# Shaping a nanobody against nucleic acid binding protein 2

The starting design is a nanobody whose binding loops, CDR1, CDR2 and CDR3, lie across the strands and neighboring loops of its target, nucleic acid binding protein 2 from Sarcopterygii.

Target: LLKMTTETFVKDIKPGLKNLNVIFIVLETEQRNISKTKDGHEVRTCKVADKTGSINISVWDDIGSLIQPGDIIRLTKGYASVFKGCLTLYTGRGGDLQKIGE

Starting nanobody: QVKLQESGGGLVQPGESLTLSCAVSVRLSELVWVGWYRQAPGKQREMVASIVSGDYIRYLDSVKGRFTVSRDNTKNTVKLQMNSLKPEDTAIYYCNALELNPDNYQRYWGQGTQVTVSS

This is the structural model for those sequences.
Amino acid sequence: LLKMTTETFVKDIKPGLKNLNVIFIVLETEQRNISKTKDGHEVRTCKVADKTGSINISVWDDIGSLIQPGDIIRLTKGYASVFKGCLTLYTGRGGDLQKIGE
Amino acid sequence: QVKLQESGGGLVQPGESLTLSCAVSVRLSELVWVGWYRQAPGKQREMVASIVSGDYIRYLDSVKGRFTVSRDNTKNTVKLQMNSLKPEDTAIYYCNALELNPDNYQRYWGQGTQVTVSS
């Protein structure tokens, strides 16, 4: 029905929230501790923000190597979970993380 | 619409200081990013200093330790304190702001203010 015109800001994201479709600015990218999965995928944690706060996002593969501080990115079908005590966003099933501007 | 107005540019000698100011037409809390870019003749525009989400500050490597960006939420102004100026800092300095909502974003630019450091 109505897409619920209420927008989701970082301050309102809580563990377990799913189907997030939000835009952020990139604050930091992890360049030293890039993890790999058993399948060889590169995973890094980036810090992103909106006007209400900042939050971590787990970034995979090529998009992770292309994202720089100051980029504007869109998360589609994201979900939020706690990783090592920090609320972290992930790309959910069928979702995407895309650079849309700078 | 967000309007940005720079002031404080001018001609100075090497080693001197200038303070640039940017008046912003909305509350600074509405903007995820505010800061300064500069463009010298024949060069690409480059980010000089930024404040993101009120607390996250970044600087161009060549100005670290000499420039300080700050904001005054009461006066809706963003300032760039430029110390130990060098001829290489000669450029037009632009205030810039980013308005970012979950589903869209918009950048706004001021008209620029000239900073000239004589050799």

CDR3 covers a hydrophobic patch around target Ile23, Ile25 and Ile72, CDR1 reaches target Lys51, and CDR2 meets target Leu27. Numbering is sequential along each chain, not by an antibody scheme. Every structure and binding effect here is computed, not measured. Each round mutates the current lead, initially the starting nanobody.

## CDR3 and the hydrophobic patch

Round 1 changes Ser29 to Asp and Leu100 to Tyr. Ser29 grazes target Lys51, while Leu100 rests on target Ile23, Phe24, Ile25 and Asp50. Is predicted binding gained or reduced?

Result: Greatly reduced. No reliable pose emerges, so there are no contacts to explain why.

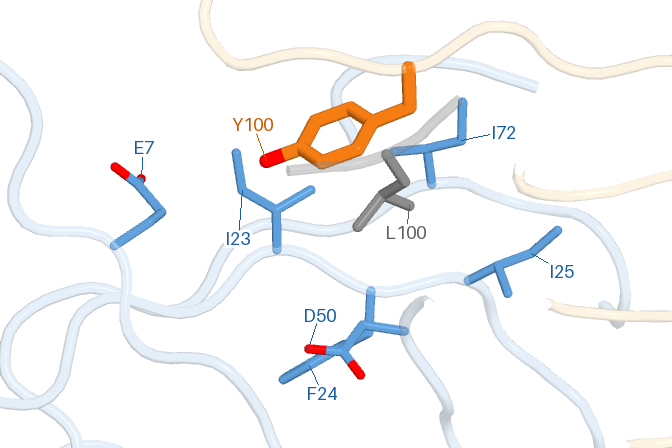
Leu100 to Tyr, with the old side chain gray, the new one orange, and target residues including Ile23, Phe24 and Ile25 blue. These views use one predicted model apiece and draw its polar contacts as dashes; only those that persist from model to model count as bonds in the text.

Round 2 pairs Leu100 to Tyr, on that same patch, with Pro102 to Val. Pro102 touches target Glu7, Thr8 and Phe9 and shares a backbone hydrogen bond with target Ile23. Is this a predicted upgrade?

Result: No, a large downgrade, again without a trustworthy pose. The shared tyrosine may be too bulky, though neither round isolates it.

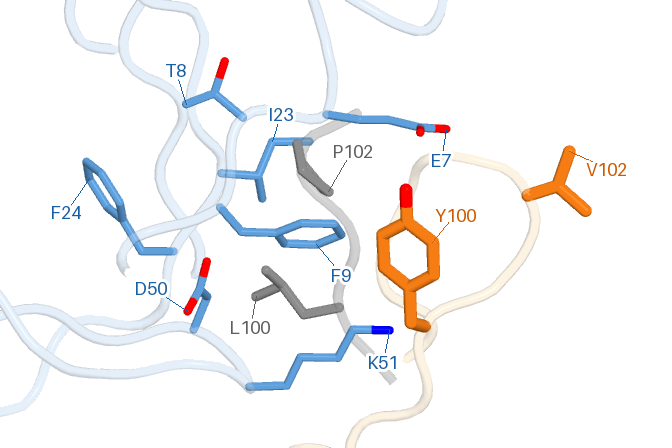
Leu100 to Tyr and Pro102 to Val, with target Phe9, Ile23 and Phe24.

## CDR2 and CDR3 around the patch

Round 3 changes Tyr56 to Gln and Tyr105 to Phe. Tyr56 lies against target Leu27, Glu28 and Lys47, hydrogen-bonding to the glutamate. Tyr105 covers target Ile72 and Ile100, hydrogen-bonding to the latter's backbone. What's the predicted binding verdict?

Result: Unfavorable, with weaker binding expected. Gln56 only hydrogen-bonds to target Ser54, while Phe105 keeps its packing and adds target Gly101 but loses the bond. Either the missing ring or the missing hydroxyl could be responsible.

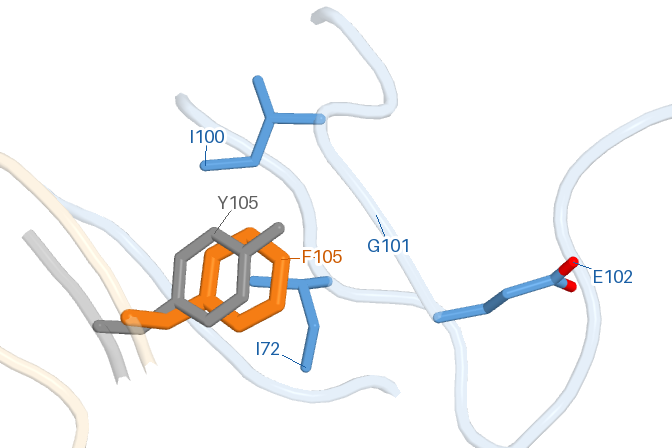
Tyr105 to Phe, with target Ile72, Ile100 and Gly101.

Round 4 changes Ser53 to Asn and Asp103 to Thr. Ser53 hydrogen-bonds to the backbone of target Asp50, and Asp103 sits near target Glu7. Is predicted binding gained or reduced?

Result: Gained, and this becomes the current lead. Asn53 keeps the bond and reaches target Lys51, Thr103 touches target Glu7, and binder Tyr56 gains a bond to the backbone of target Leu27. Relieving repulsion between two acids plausibly helps, as may the added contacts.

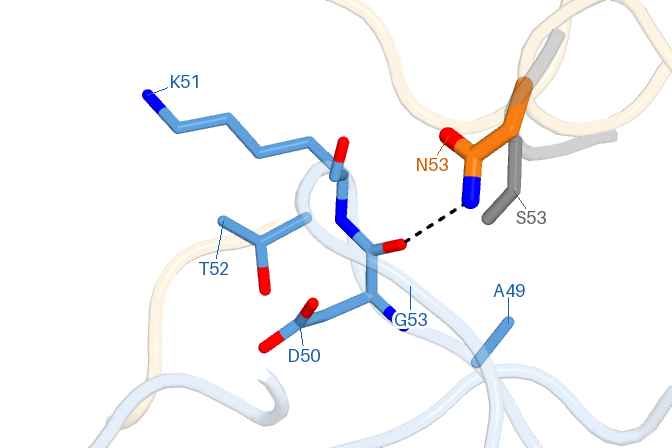
Ser53 to Asn, with target Asp50 and Lys51.

Round 5 changes Leu31 to Phe, Gly54 to Glu, Leu100 to Ile and Asn101 to Thr. The first two positions lack steady contacts, Leu100 occupies the patch, and Asn101 skims target Phe9 and Ile23. Is this a predicted upgrade?

Result: Yes, an upgrade, and all four mutations join the current lead. Binder Ile100 keeps target Ile23, Phe24 and Ile25 but leaves target Asp50, while binder Val32 gains target Ile25 and Ala49. The other new residues make little or no contact. Hydrophobic fit may improve, but no single mutation can be credited.

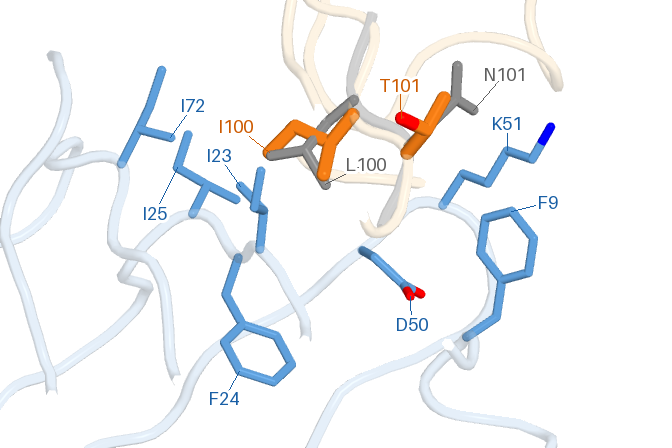
Leu100 to Ile and Asn101 to Thr, with target Phe9, Ile23 and Ile25.

## CDR1 and its neighbors

Round 6 changes Val32 to Ala and Val52 to Thr. Val32 nestles among target Ile25, Ala49, Asp50 and Lys51, and Val52 meets target Leu27. What's the predicted binding verdict?

Result: Unfavorable, with weaker modelled binding. Ala32 retains only target Asp50, whereas Thr52 keeps its contact. Alanine's shorter reach may be the cost.

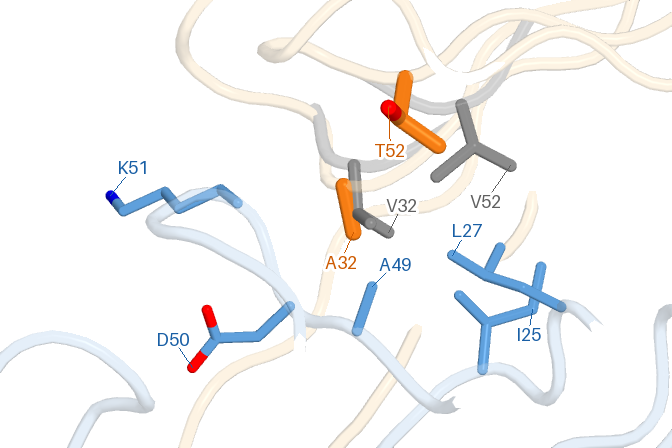
Val32 to Ala and Val52 to Thr, with target Ile25, Leu27 and Asp50.

Round 7 changes Phe31 to Leu, Val32 to Ala, Pro102 to Gly and Tyr105 to Glu. Phe31 brushes target Lys51, which Val32 also contacts. Pro102 meets target Glu7 through Phe9, and Tyr105 covers target Ile72 and Ile100. Is predicted binding gained or reduced?

Result: Sharply reduced, with no dependable pose to inspect. Glycine may loosen the loop, and glutamate probably suits the isoleucines poorly.

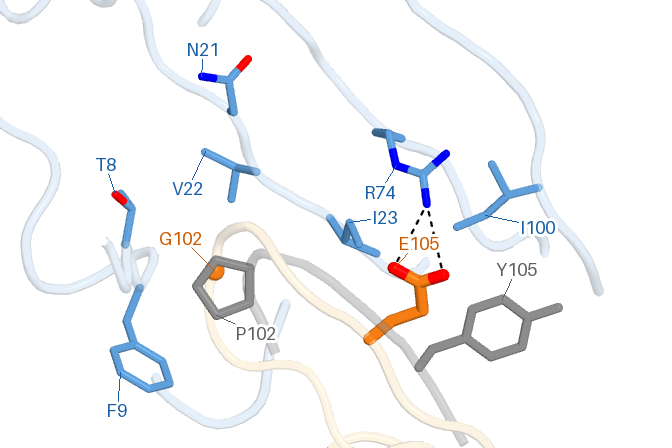
Pro102 to Gly and Tyr105 to Glu, with target Thr8, Phe9 and Ile100.

Round 8 changes Phe31 to Leu, Trp33 to Glu, Val52 to Thr and Asn53 to Ser. Phe31 skims target Lys51, Trp33 touches target Ile25, Val52 meets target Leu27, and Asn53 engages target Asp50 and Lys51. Is this a predicted upgrade?

Result: No, more of a sidegrade, so it is not kept. Glu33 and Thr52 preserve their contacts, while Leu31 and Ser53 loosen theirs. The tryptophan ring appears dispensable.

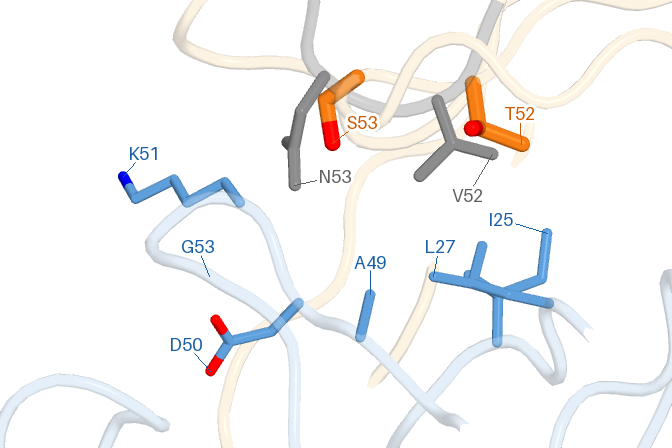
Asn53 to Ser and Val52 to Thr, with target Leu27, Asp50 and Lys51.

Round 9 changes Trp33 to Ile and Val52 to Thr, positions resting on target Ile25 and Leu27 respectively. What's the predicted binding verdict?

Result: Indifferent, with no real change, and the current lead stays. Both contacts survive, suggesting that neither demands one particular side chain.

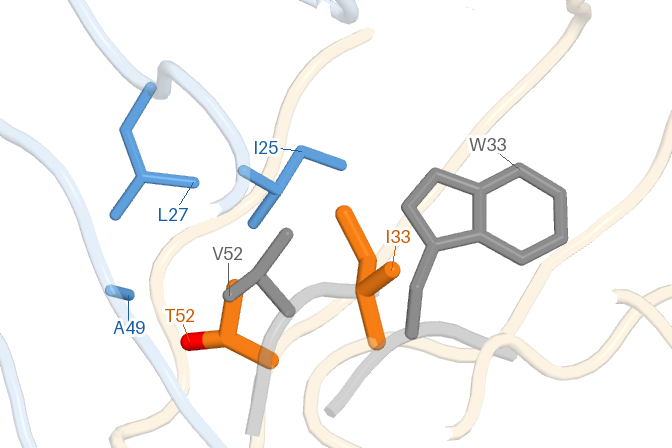
Val52 to Thr and Trp33 to Ile, with target Ile25, Leu27 and Ala49.

Round 10 combines Val32 to Ala with Trp33 to Ile, replacing two residues that touch target Ile25. Is predicted binding gained or reduced?

Result: Reduced. Ile33 holds its contact, but Ala32 loses target Ile25 and Ala49. Since round 9 tolerates Ile33, alanine is the likelier cause.

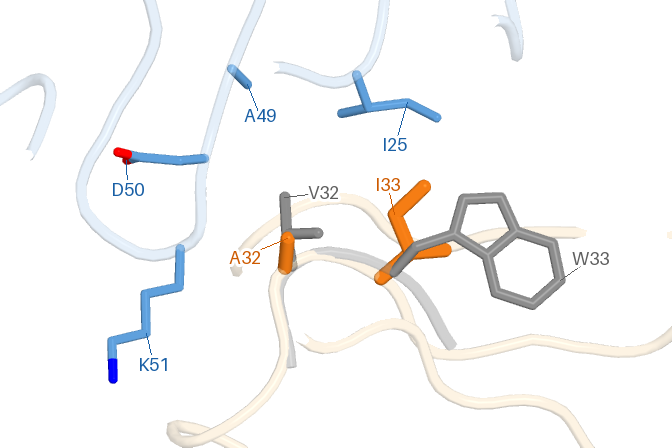
Val32 to Ala and Trp33 to Ile, with target Ile25 and Ala49.

## The surface around target Ile72

Round 11 changes Leu98 to Ile and Thr101 to Met. Leu98 bridges target Ile25 and Ile72, and Thr101 grazes target Phe9 and Ile23. Is this a predicted upgrade?

Result: No, a downgrade. Ile98 reaches only target Ile72, Met101 just brushes target Ile23, and binder Pro102 loses target Thr8. Branching nearer the backbone may stop isoleucine from spanning the gap.

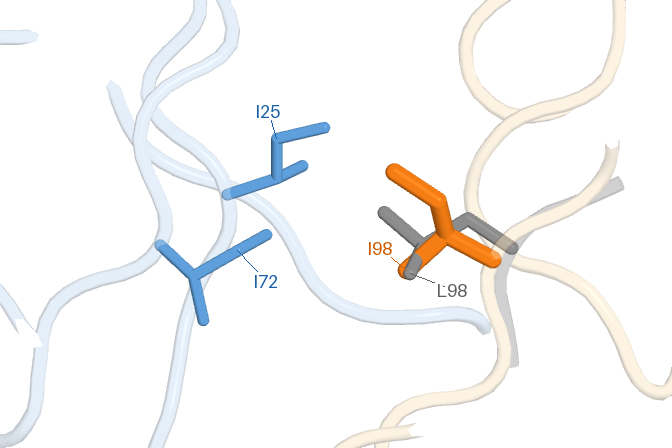
Leu98 to Ile, with target Ile25 and Ile72.

Round 12 changes Arg58 to Lys and Arg107 to Tyr. Arg58 leans on target Pro69, and Arg107 hydrogen-bonds to the backbone of target Glu102. What's the predicted binding verdict?

Result: Unfavorable, with weaker binding expected. Tyr107 keeps the bond and adds packing against target Ile72 and Glu102, but Lys58 scarcely reaches the proline. That loss may outweigh the additions.

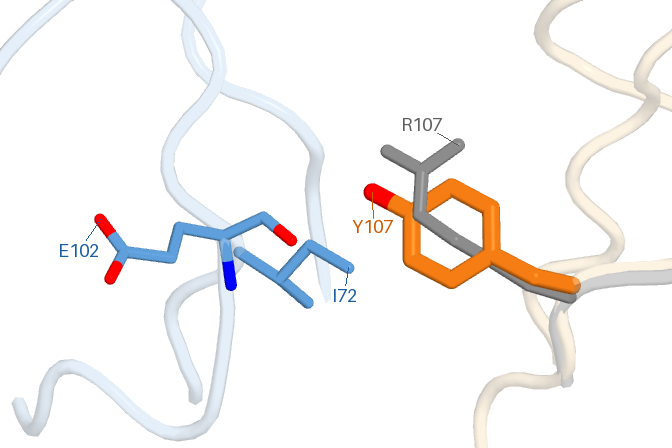
Arg107 to Tyr, with target Ile72 and Glu102.

Round 13 changes binder Trp33 to Phe, Ile100 to Tyr, Tyr105 to Leu and Arg107 to Lys. The first two touch target Ile25, and the others bond to the backbones of target Ile100 and Glu102. Is predicted binding gained or reduced?

Result: Greatly reduced. Phe33 and Lys107 keep their partners, but Tyr100 loses target Phe24 and Ile25, and Leu105 loses its bond. The pose shifts, and binder Glu30's salt bridge to target Lys51 breaks. Tyrosine again seems a poor fit for the patch.

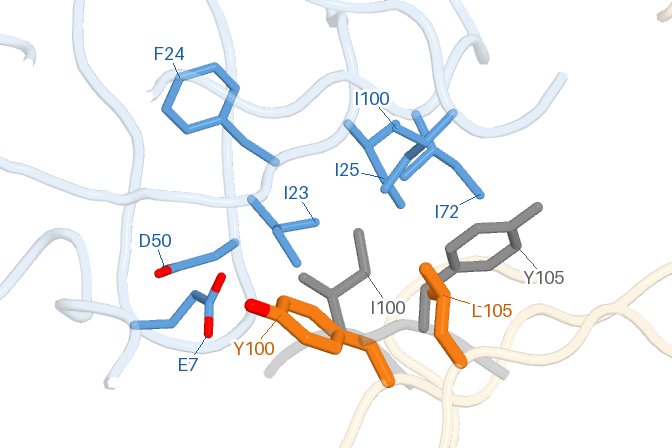
Binder Ile100 to Tyr and Tyr105 to Leu, with target Ile23, Ile25, Ile72 and Ile100.

## Between target Leu27 and Lys51

Round 14 changes Trp33 to Glu, Val52 to Thr, Asn53 to Ser and Arg107 to His. Their respective partners include target Ile25, Leu27, Asp50 and Glu102. Is this a predicted upgrade?

Result: No, a sidegrade, and it is set aside. Ser53 makes only faint contact, but the others keep their partners. Histidine can apparently supply arginine's hydrogen bond.

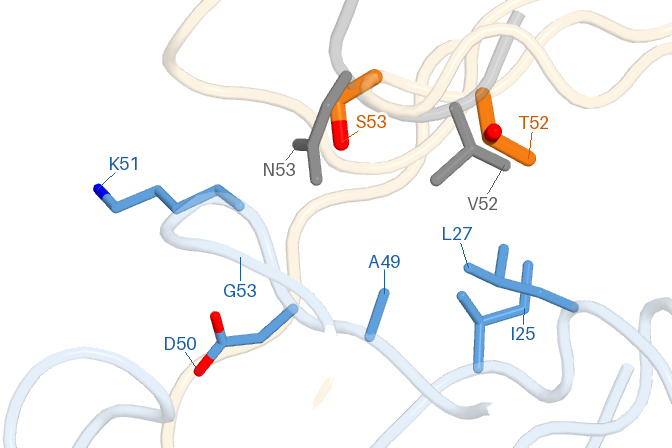
Asn53 to Ser and Val52 to Thr, with target Leu27 and Asp50.

Round 15 changes Val32 to Ala, Trp33 to Leu, Val52 to Thr and Asn104 to Ser. Val32 and Trp33 share target Ile25, Val52 meets target Leu27, and Asn104 grazes target Ile23. What's the predicted binding verdict?

Result: Indifferent, so the current lead stands. Ala32 retains only target Asp50, while the others keep their contacts. A new hydrogen bond from binder Glu54 to target Ser54 may compensate.

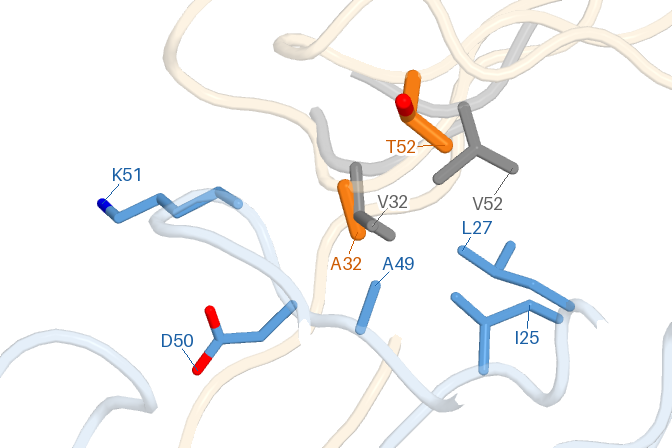
Val32 to Ala and Val52 to Thr, with target Leu27, Ala49 and Asp50.

Round 16 repeats Val32 to Ala, Val52 to Thr and Asn104 to Ser from the same starting contacts, adding Ile57 to Thr at a position without a steady partner. Is predicted binding gained or reduced?

Result: Reduced. Ala32 again retains only target Asp50, Thr52 now merely skims target Leu27, and Thr57 and Ser104 add no contacts. Thinner packing is a plausible reason.

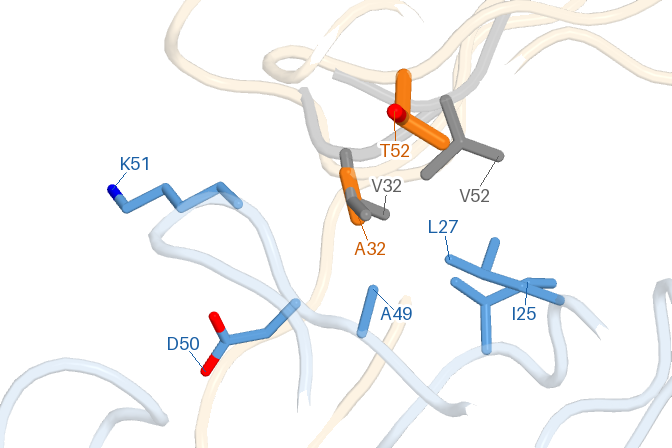
Val32 to Ala and Val52 to Thr, with target Ile25 and Leu27.

## The CDR2 edge and CDR3 tip

Round 17 changes binder Arg58 to Tyr and Ile100 to Val. The arginine touches target Pro69, and the isoleucine covers target Ile23 through Ile25. Is this a predicted upgrade?

Result: No, a steep downgrade. Tyr58 leaves the proline to graze target Leu27 and Glu28, and Val100 retains only target Ile23. Valine may be too small, though either mutation could contribute.

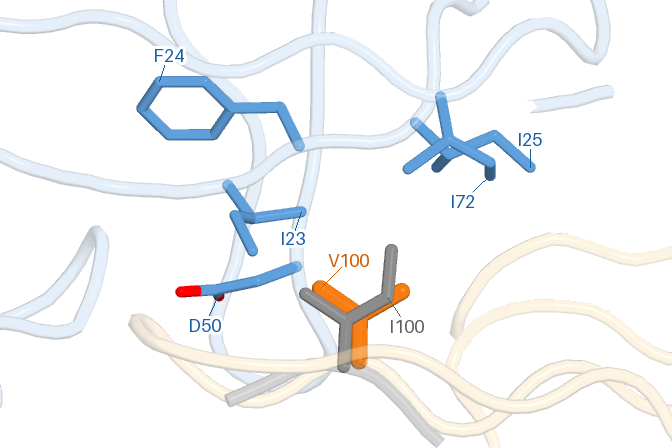
Binder Ile100 to Val, with target Ile23, Phe24 and Ile25.

Round 18 changes Tyr56 to Arg, Arg58 to Tyr, Pro102 to Gly and Asn104 to Arg. Tyr56 holds target Leu27 and Glu28, Arg58 meets target Pro69, Pro102 covers target Glu7 through Phe9, and Asn104 skims target Ile23. What's the predicted binding verdict?

Result: Strongly unfavorable, with much weaker modelled binding. Tyr58 takes over target Leu27 and Glu28, but Arg56 lands beside target Lys47. Gly102 and Arg104 hardly make contact, and binder Glu30 loses its salt bridge. Repulsion between positive charges and lost packing probably both matter.

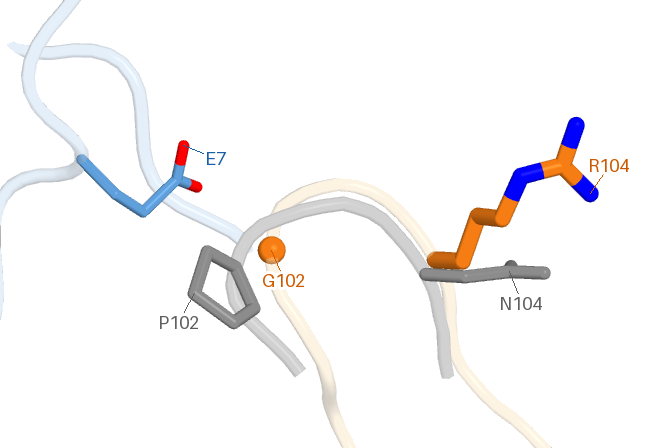
Pro102 to Gly and Asn104 to Arg, with target Glu7 and the old binder laid onto the new pose.

## What the target wants

The best design comes from round 5 and is predicted to bind far better than the start. It carries Leu31 to Phe, Ser53 to Asn, Gly54 to Glu, Leu100 to Ile, Asn101 to Thr and Asp103 to Thr.

Final nanobody: QVKLQESGGGLVQPGESLTLSCAVSVRLSEFVWVGWYRQAPGKQREMVASIVNEDYIRYLDSVKGRFTVSRDNTKNTVKLQMNSLKPEDTAIYYCNALEITPTNYQRYWGQGTQVTVSS

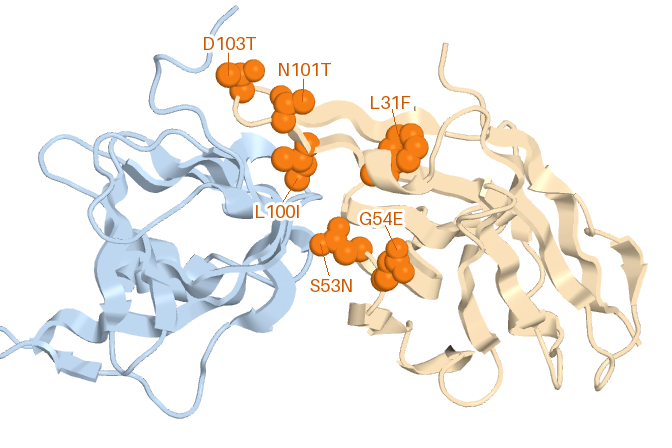
The final complex, with the target pale blue, the binder pale orange, and side chains that differ from the start as orange spheres.

The predictions favor closely fitted aliphatic side chains around target Ile25: binder Val32, Leu98 and Ile100. Around this core, they favor binder Pro102 and Arg58 for packing, tyrosines at 56 and 105 that both pack and hydrogen-bond, and a neutral residue at 103. The best model also keeps binder Glu30's salt bridge and hydrogen bonds from 53 and 107, although those two positions appear to tolerate some substitutions, as do 33 and 52.

Because the mutations come in groups, single-position lessons remain inferences. The predictions argue against tyrosine or valine at binder position 100, glycine at 102, usually alanine at 32, and like charges facing target Glu7 or Lys47.